# Varying a nanobody against a staphylococcal YlbF family regulator

An arginine stood out on the helical surface of the target, a YlbF family regulator from Staphylococcus. The starting nanobody's CDR3 loop met it with packing, backbone hydrogen bonding and a salt bridge, beside a patch of hydrophobic side chains. All structures and binding effects described here came from a prediction model, and none was measured in a laboratory.

Target sequence: MTSKEDVLQKARELQQAIQDLETVRYYQQVEQQIHENEQIAQHMNTLKQQQKQSVNLQNYHKPVAYQRSESTIQAIQSEIDDIPIVSEFRQAQREANDTIQFIIETLADGIDVAQVGTLDDRKEDDNEQ

Starting nanobody: DVQLVESGGGLVQAGGSLRLSCAASGFTFSLTVMQWGRQAPGKGREWVSDINRNGDRIYYASSVKGRFTISRDNAKNTLYLQMNNLKPEDTALYYCVKQVGFVDPASDVWGQGTQVTVSS

Folding the sequences together gives this model.
């Protein structure tokens, strides 16, 4: 039983070590900058209002007005994408996710639990099949 | 309805070059962040490069930096990837990708892909 509780404590220590990785901390810093950016917040509020308008125009079968509204939505999205920290957010997200996935895959590879059916398939004296 | 049609793949010797194209339709290409992605046999999808609407912010995966060049022609609704000094590790199905939002990569739209095979 000490092994299970000890393993869980090591997992918590690993979690803390992952939080301290430069790629993860950078992601958290950029995410914080995104959250605190008033220009992004204003654009997101305008986007939400315009998306509500598009839904109303579609529901009331106003196809020309709907297309204009969708073009406005795309312009607002493009303005958000032009903000430099937004580009950095996607990059930081990719790097953090890649690091975490590498750690998960490393742990999975290091844990080797064989099953009877799996061993039979690999060694299969018949041989195939 | 969004369409992304990649072309320009093929078989090439290591050290060679290829230029990929992506014809885009069904959305306002000139306002859209575009990407290239790839998937090698037996591996997951990998981001390769992205380019903002004006081409003034460009990013590359470290594995292709200095060898690949992304570009776009907004008048032709076409995205390009110039691939130089190709290596066997670059063998993959290459995808044109439309970025939908800055937060959720699962919402991005991927084309059908064009095969690039690099032989020794």
């Amino acid at each position: 039983m000490t092994s299970k509780e000890d393993v869980l404590q090591k997992a918590r220590e690993l979690q803390q070590a992952i939080q301290d990785l430069e790629t993860v901390r950078y992601y958290q810093q950029v995410e914080q900058q995104i959250h605190e950016n008033e220009q992004i917040a204003q654009h997101m509020n305008t986007l939400k209002q315009q998306q509500k308008q598009s839904v109303n125009l579609q529901n009331y079968h106003k196809p020309v007005a709907y297309q204009r509204s969708e073009s406005t939505i795309q312009a607002i999205q493009s303005e958000i994408d032009d903000i430099p920290i937004v580009s950095e957010f996607r990059q930081a997200q990719r790097e953090a996710n890649d690091t975490i996935q590498f750690i998960i895959e490393t742990l999975a590879d290091g844990i080797d639990v064989a099953q009877v059916g799996t061993l039979d398939d690999r060694k299969e004296d018949d041989n195939e099949q | 309805d969004v369409q992304l049609v990649e072309s320009g793949g093929g078989l090439v010797q290591a050290g060679g070059s290829l230029r990929l194209s992506c014809a885009a339709s069904g959305f306002t290409f000139s306002l859209t962040v575009m990407q290239w992605g790839r998937q090698a046999p037996g591996k997951g999808r990998e981001w390769v490069s992205d380019i903002n609407r004006n081409g003034d912010r460009i990013y590359y995966a470290s594995s292709v930096k200095g060898r690949f060049t992304i570009s776009r022609d907004n008048a032709k609704n076409t995205l390009y990837l110039q691939m130089n000094n190709l290596k066997p590790e670059d063998t993959a199905l290459y995808y044109c990708v439309k970025q939908v939002g800055f937060v959720d990569p699962a919402s991005d739209v991927w084309g059908q892909g064009t095969q690039v095979t690099v032989s020794s």

Residues are numbered sequentially along each chain, not by an antibody scheme, making that arginine target R90. Each trial was compared with the parent sequence, the best design up to that point.

## Trial 1: F102->I + D108->Y

With F102->I + D108->Y in CDR3, predicted affinity fell sharply. Binder F102 had nestled against target I34, I80, V86 and F89, while binder D108 had formed the salt bridge to target R90. The variant could not be placed reliably. A smaller hydrophobic group, a lost charge or both may have been responsible, and neither mutation was kept.

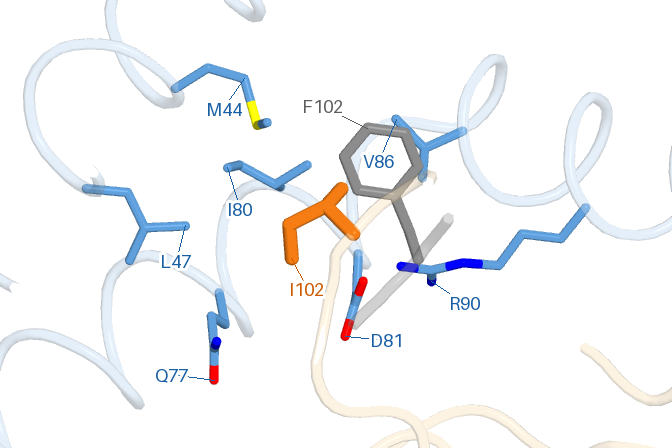
F102->I, with the old side chain gray, the new one orange and target residues, including I80, V86 and R90, blue. Here and below, any dashes link polar atoms that lie close in one sampled model; the discussion ignores those that don't recur across predictions.

## Trial 2: R57->M + Q99->N

The R57->M + Q99->N variant was expected to be a weaker binder and was dropped. In CDR2, R57 had hydrogen-bonded to the backbone of target D82, and in CDR3, Q99 had rested against target R90. Methionine's side chain cannot donate that bond, and asparagine has less reach than glutamine, but the uncertain pose left both explanations open.

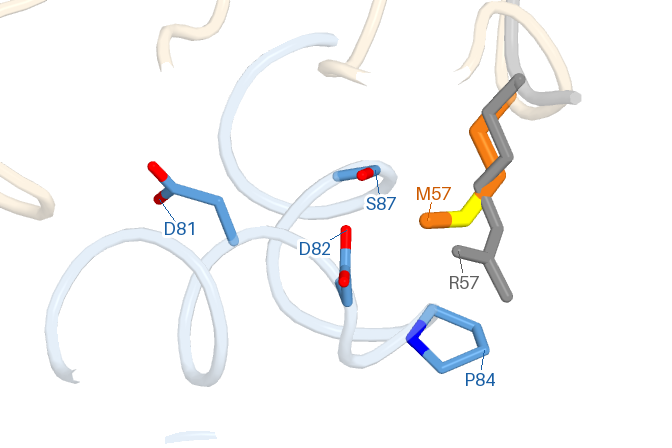
R57->M with target D81, D82, P84 and S87.

## Trial 3: F27->L

F27->L in CDR1 was predicted to bind worse, so phenylalanine stayed. Binder F27 had made no consistent contact with the target, and the variant had no dependable pose, so contacts did not explain the result. The ring may have supported the loop's shape.

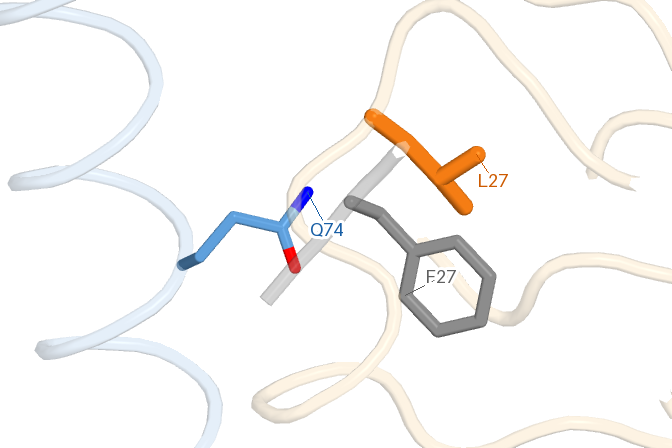
F27->L with target Q74.

## Trial 4: Q99->D

Q99->D made the nanobody less likely to bind, by the model, and was set aside. Aspartate might seem a natural partner for target R90, against which the glutamine had lain, yet no convincing complex emerged. Its shorter side chain may have lost that packing, or its charge may have been repelled by target D81.

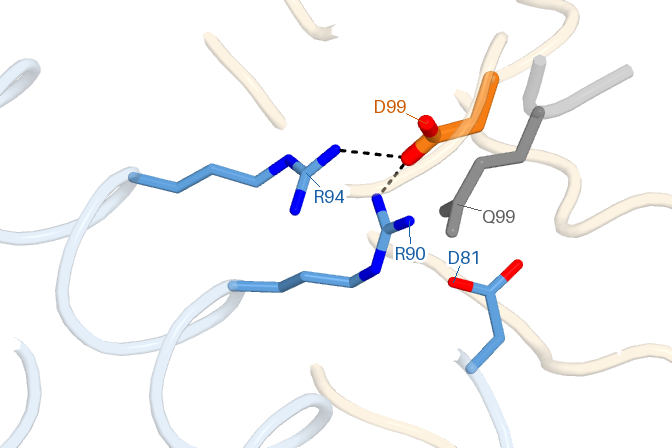
Q99->D with target D81, R90 and R94.

## Trial 5: L31->K

Predicted affinity fell with L31->K, leaving the parent sequence unchanged. This CDR1 leucine had leaned on target Q74 and S78, with a backbone hydrogen bond to S78. The new pose was uncertain, but a flexible, charged lysine plausibly covered this stretch of helix less well.

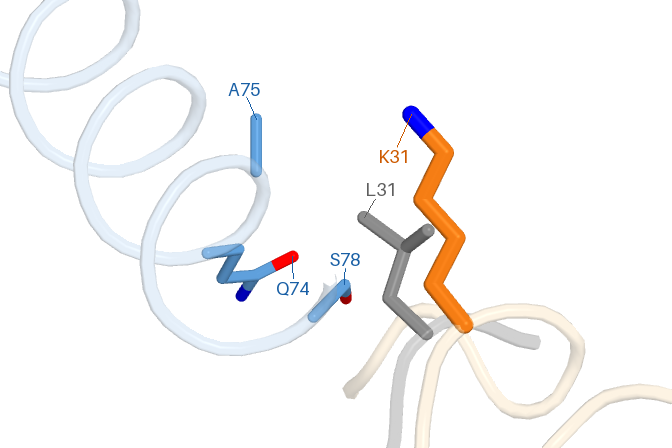
L31->K with target Q74, A75 and S78.

## Trial 6: R57->N + F102->K

R57->N + F102->K was predicted to bind far worse and was discarded. The model found no reliable arrangement. Asparagine may have been too short to reach the backbone of target D82, and lysine would have brought a charge into the hydrophobic patch that binder F102 had occupied. Burying a charge is usually costly, although this pair did not isolate that effect.

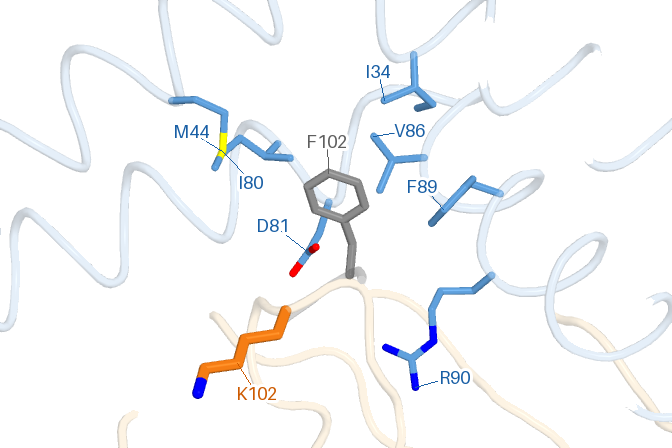
F102->K, overlaid on the parent sequence's pose, with target residues including I34, I80, V86 and F89.

## Trial 7: G101->D

With G101->D in CDR3, predicted affinity rose, and the mutation entered the parent sequence. Aspartate kept the backbone hydrogen bond that glycine had made to target R90. Elsewhere, binder T28 gained a backbone hydrogen bond to target Q74, binder Q99 gained a hydrogen bond to target D81, and binder R53 stopped packing against target S78. Since the new side chain added no contact of its own, it may have helped by restraining a loop that glycine had left flexible.

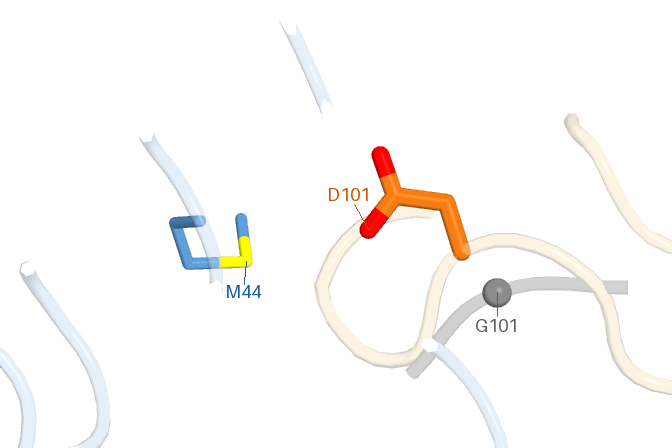
G101->D with target M44.

## Trial 8: Q99->D + D101->I

The model judged Q99->D + D101->I much less likely to bind, and neither mutation was retained. Binder Q99 had been hydrogen-bonding to target D81 and R90, and binder D101 had held R90 through its backbone. The variant lacked a trustworthy pose. Q99->D had already been unfavorable alone, and a branched, hydrophobic isoleucine may have disturbed the loop further.

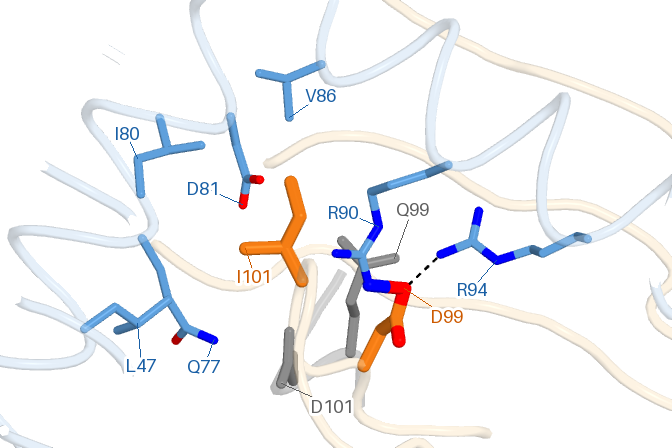
Q99->D + D101->I with target residues including I80, D81, R90 and R94.

## Trial 9: R53->M + F102->W

R53->M + F102->W was expected to give a far weaker binder and went no further. In CDR2, R53 had offered a hydrogen bond to target S78 and a salt bridge to target D82, which methionine could not reproduce. Tryptophan may also have been too bulky for the patch around binder F102, which now included target M44. Without a clear pose or separate variants, the effects could not be untangled.

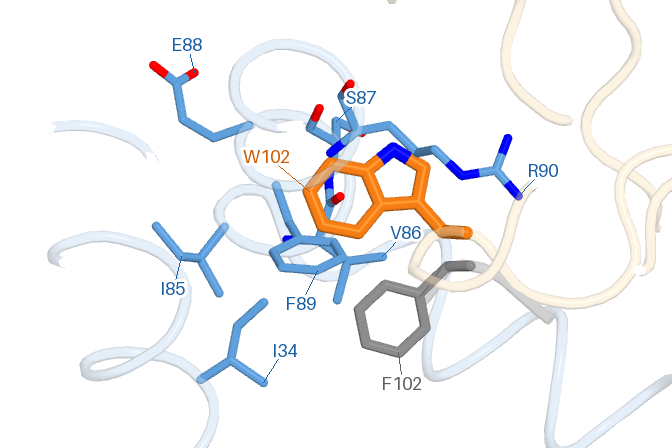
F102->W, overlaid on the parent sequence's pose, with target residues including I34, V86, F89 and R90.

## Trial 10: Y59->R

Y59->R in CDR2 was predicted to bind better and joined G101->D in the parent sequence. Tyrosine had lain against target S87 and Q91. Arginine preserved the Q91 packing, hydrogen-bonded to the S87 backbone and formed a salt bridge with target E88. A long, positive side chain apparently suited this polar surface, even though binder Q99 lost its hydrogen bonds to target D81 and R90.

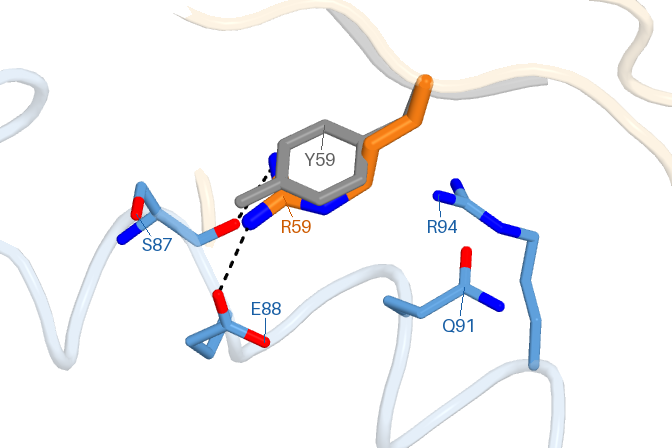
Y59->R with target S87, E88, Q91 and R94.

## Trial 11: Q99->N

Predicted affinity fell steeply with Q99->N, so glutamine remained. Binder Q99 had still been pressed against target R90, whereas the asparagine variant could not be positioned with confidence. Asparagine keeps the amide but is one methylene shorter. Together with Q99->D, this suggested that reach mattered here, even with no change of charge.

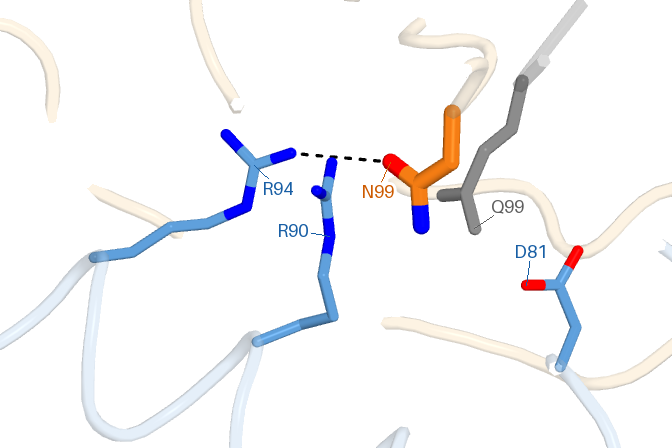
Q99->N with target D81, R90 and R94.

## Trial 12: T28->L

T28->L in CDR1 left the nanobody far less likely to bind, by the model, and was rejected. Threonine had hydrogen-bonded to target Q74 through both side chain and backbone. No dependable pose was found with leucine, which is larger and has no hydroxyl, so a small polar residue probably fitted better.

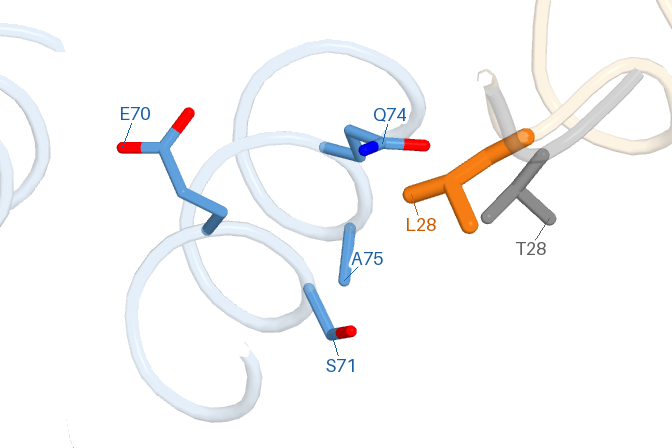
T28->L, overlaid on the parent sequence's pose, with target E70, S71, Q74 and A75.

## Trial 13: P105->D

The P105->D variant was predicted to bind much worse and was not carried forward. This CDR3 proline had sat against target R90 and Q93, but aspartate made no lasting contact. The pose shifted, breaking the backbone hydrogen bonds from binder L31 to target S78 and from binder D104 to target R90, and parting binder R59 from target Q91. Proline's rigid ring likely supplied both a packing surface and a loop shape on which distant contacts depended.

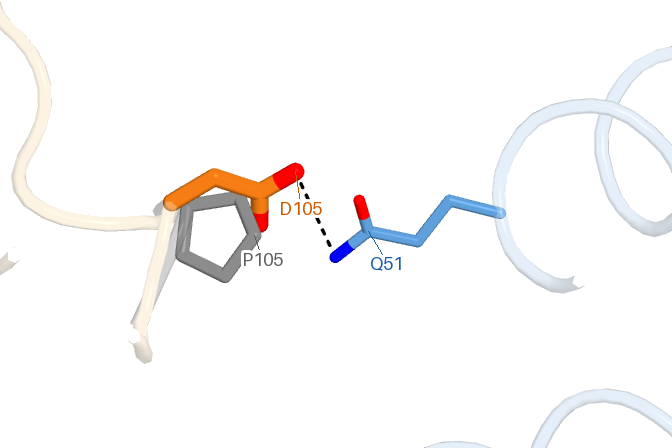
P105->D with target Q51, the earlier binder overlaid on the new pose.

## Trial 14: Q35->Y + Q99->H

Q35->Y + Q99->H brought a large fall in predicted affinity, and both glutamines stayed. Q35 in CDR1 had only grazed target R90, while binder Q99 had packed against it. The new rings may have crowded that arginine, but the pose was unresolved and neither mutation could be blamed alone.

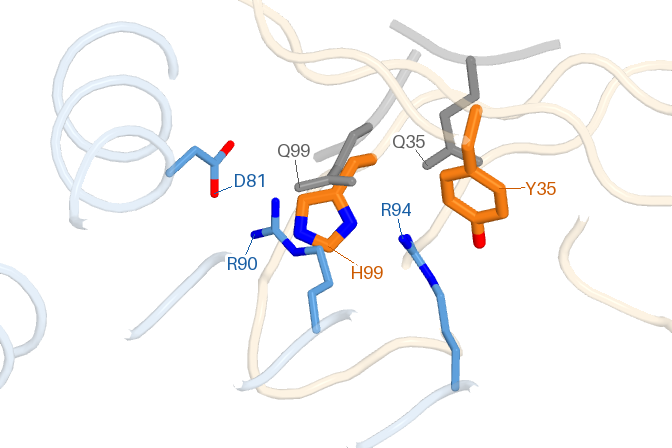
Q35->Y + Q99->H with target D81, R90 and R94.

## Trial 15: L31->I + D104->Q

A much weaker binder was expected from L31->I + D104->Q, so the parent sequence stood. Isoleucine kept leucine's packing and backbone hydrogen bond at target S78 and also touched target Q74. In CDR3, Q104 merely brushed target R90, losing the backbone hydrogen bond made by aspartate, although binder Q99 regained a hydrogen bond to R90. Losing that backbone bond and a negative charge near the arginine may have mattered, but the contacts did not fully explain so large a drop.

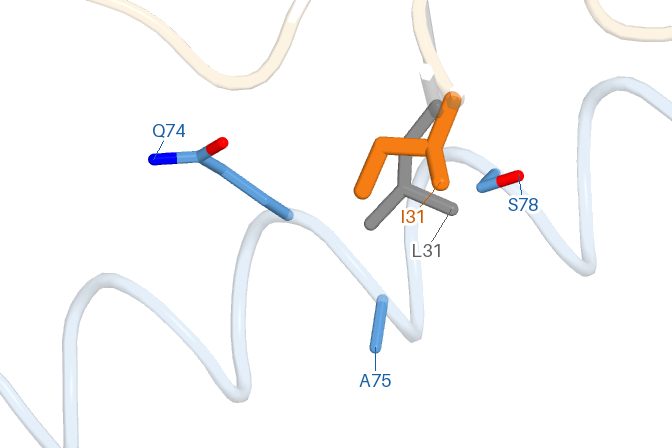
L31->I with target Q74, A75 and S78.

## Trial 16: R53->K + V103->R

R53->K + V103->R was expected to be a stronger binder, and both mutations were kept. Binder K53 preserved the hydrogen bond to target S78 and the salt bridge to target D82. In CDR3, R103 lay against target F89 as valine had, and made a backbone hydrogen bond to target Q93, present at the start but absent from the parent sequence. Arginine's aliphatic stem may have stood in for valine, though the gain could not be assigned to either mutation.

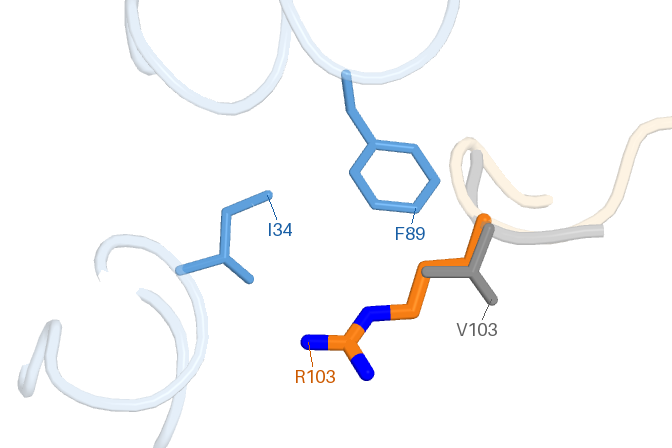
V103->R with target I34 and F89.

## The resulting design

The best design carried R53->K + Y59->R + G101->D + V103->R. It was predicted to bind far better than the start, with a confidently modelled interface.

Final nanobody: DVQLVESGGGLVQAGGSLRLSCAASGFTFSLTVMQWGRQAPGKGREWVSDINKNGDRIRYASSVKGRFTISRDNAKNTLYLQMNNLKPEDTALYYCVKQVDFRDPASDVWGQGTQVTVSS

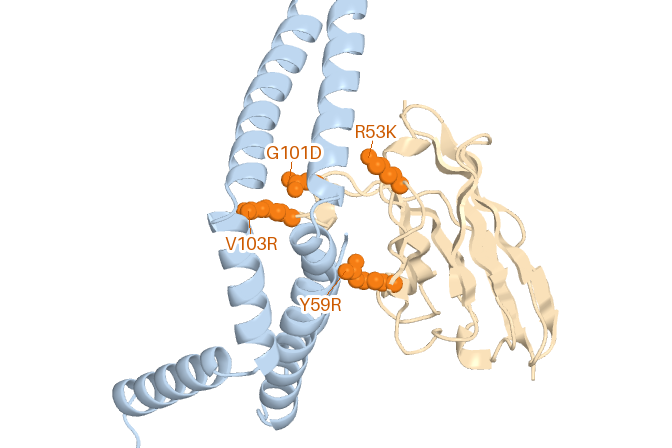
The whole final complex, with the target pale blue, the binder pale orange and the side chains that differ from the start as orange spheres.

## What this target wants from a binder

The predictions favored a CDR3 fitted closely around target R90. Binder Q99 and P105 supplied packing, D108 supplied the opposite charge, and the backbones of D101, F102 and D104 supplied hydrogen bonds. Binder F102 also covered the hydrophobic patch of target I34, I80, V86 and F89, with binder R103 alongside F89.

Around that core, the favored binder had a small hydrogen-bonding residue at 28, leucine at 31 and a positive side chain at 53 facing target D82. Arginine was preferred to tyrosine at binder position 59, although only its bond to the target S87 backbone persisted in the final model. Binder R57 ended up against target P84. Binder V33 met target D81, and binder W47 and D50 met target R94, but these positions were never varied.

The predictions argued against shortening binder Q99, putting leucine at 27 or 28, or introducing lysine at 31 or aspartate at 105. Replacing binder F102, D104 or D108 also looked risky, though that evidence came only from paired mutations.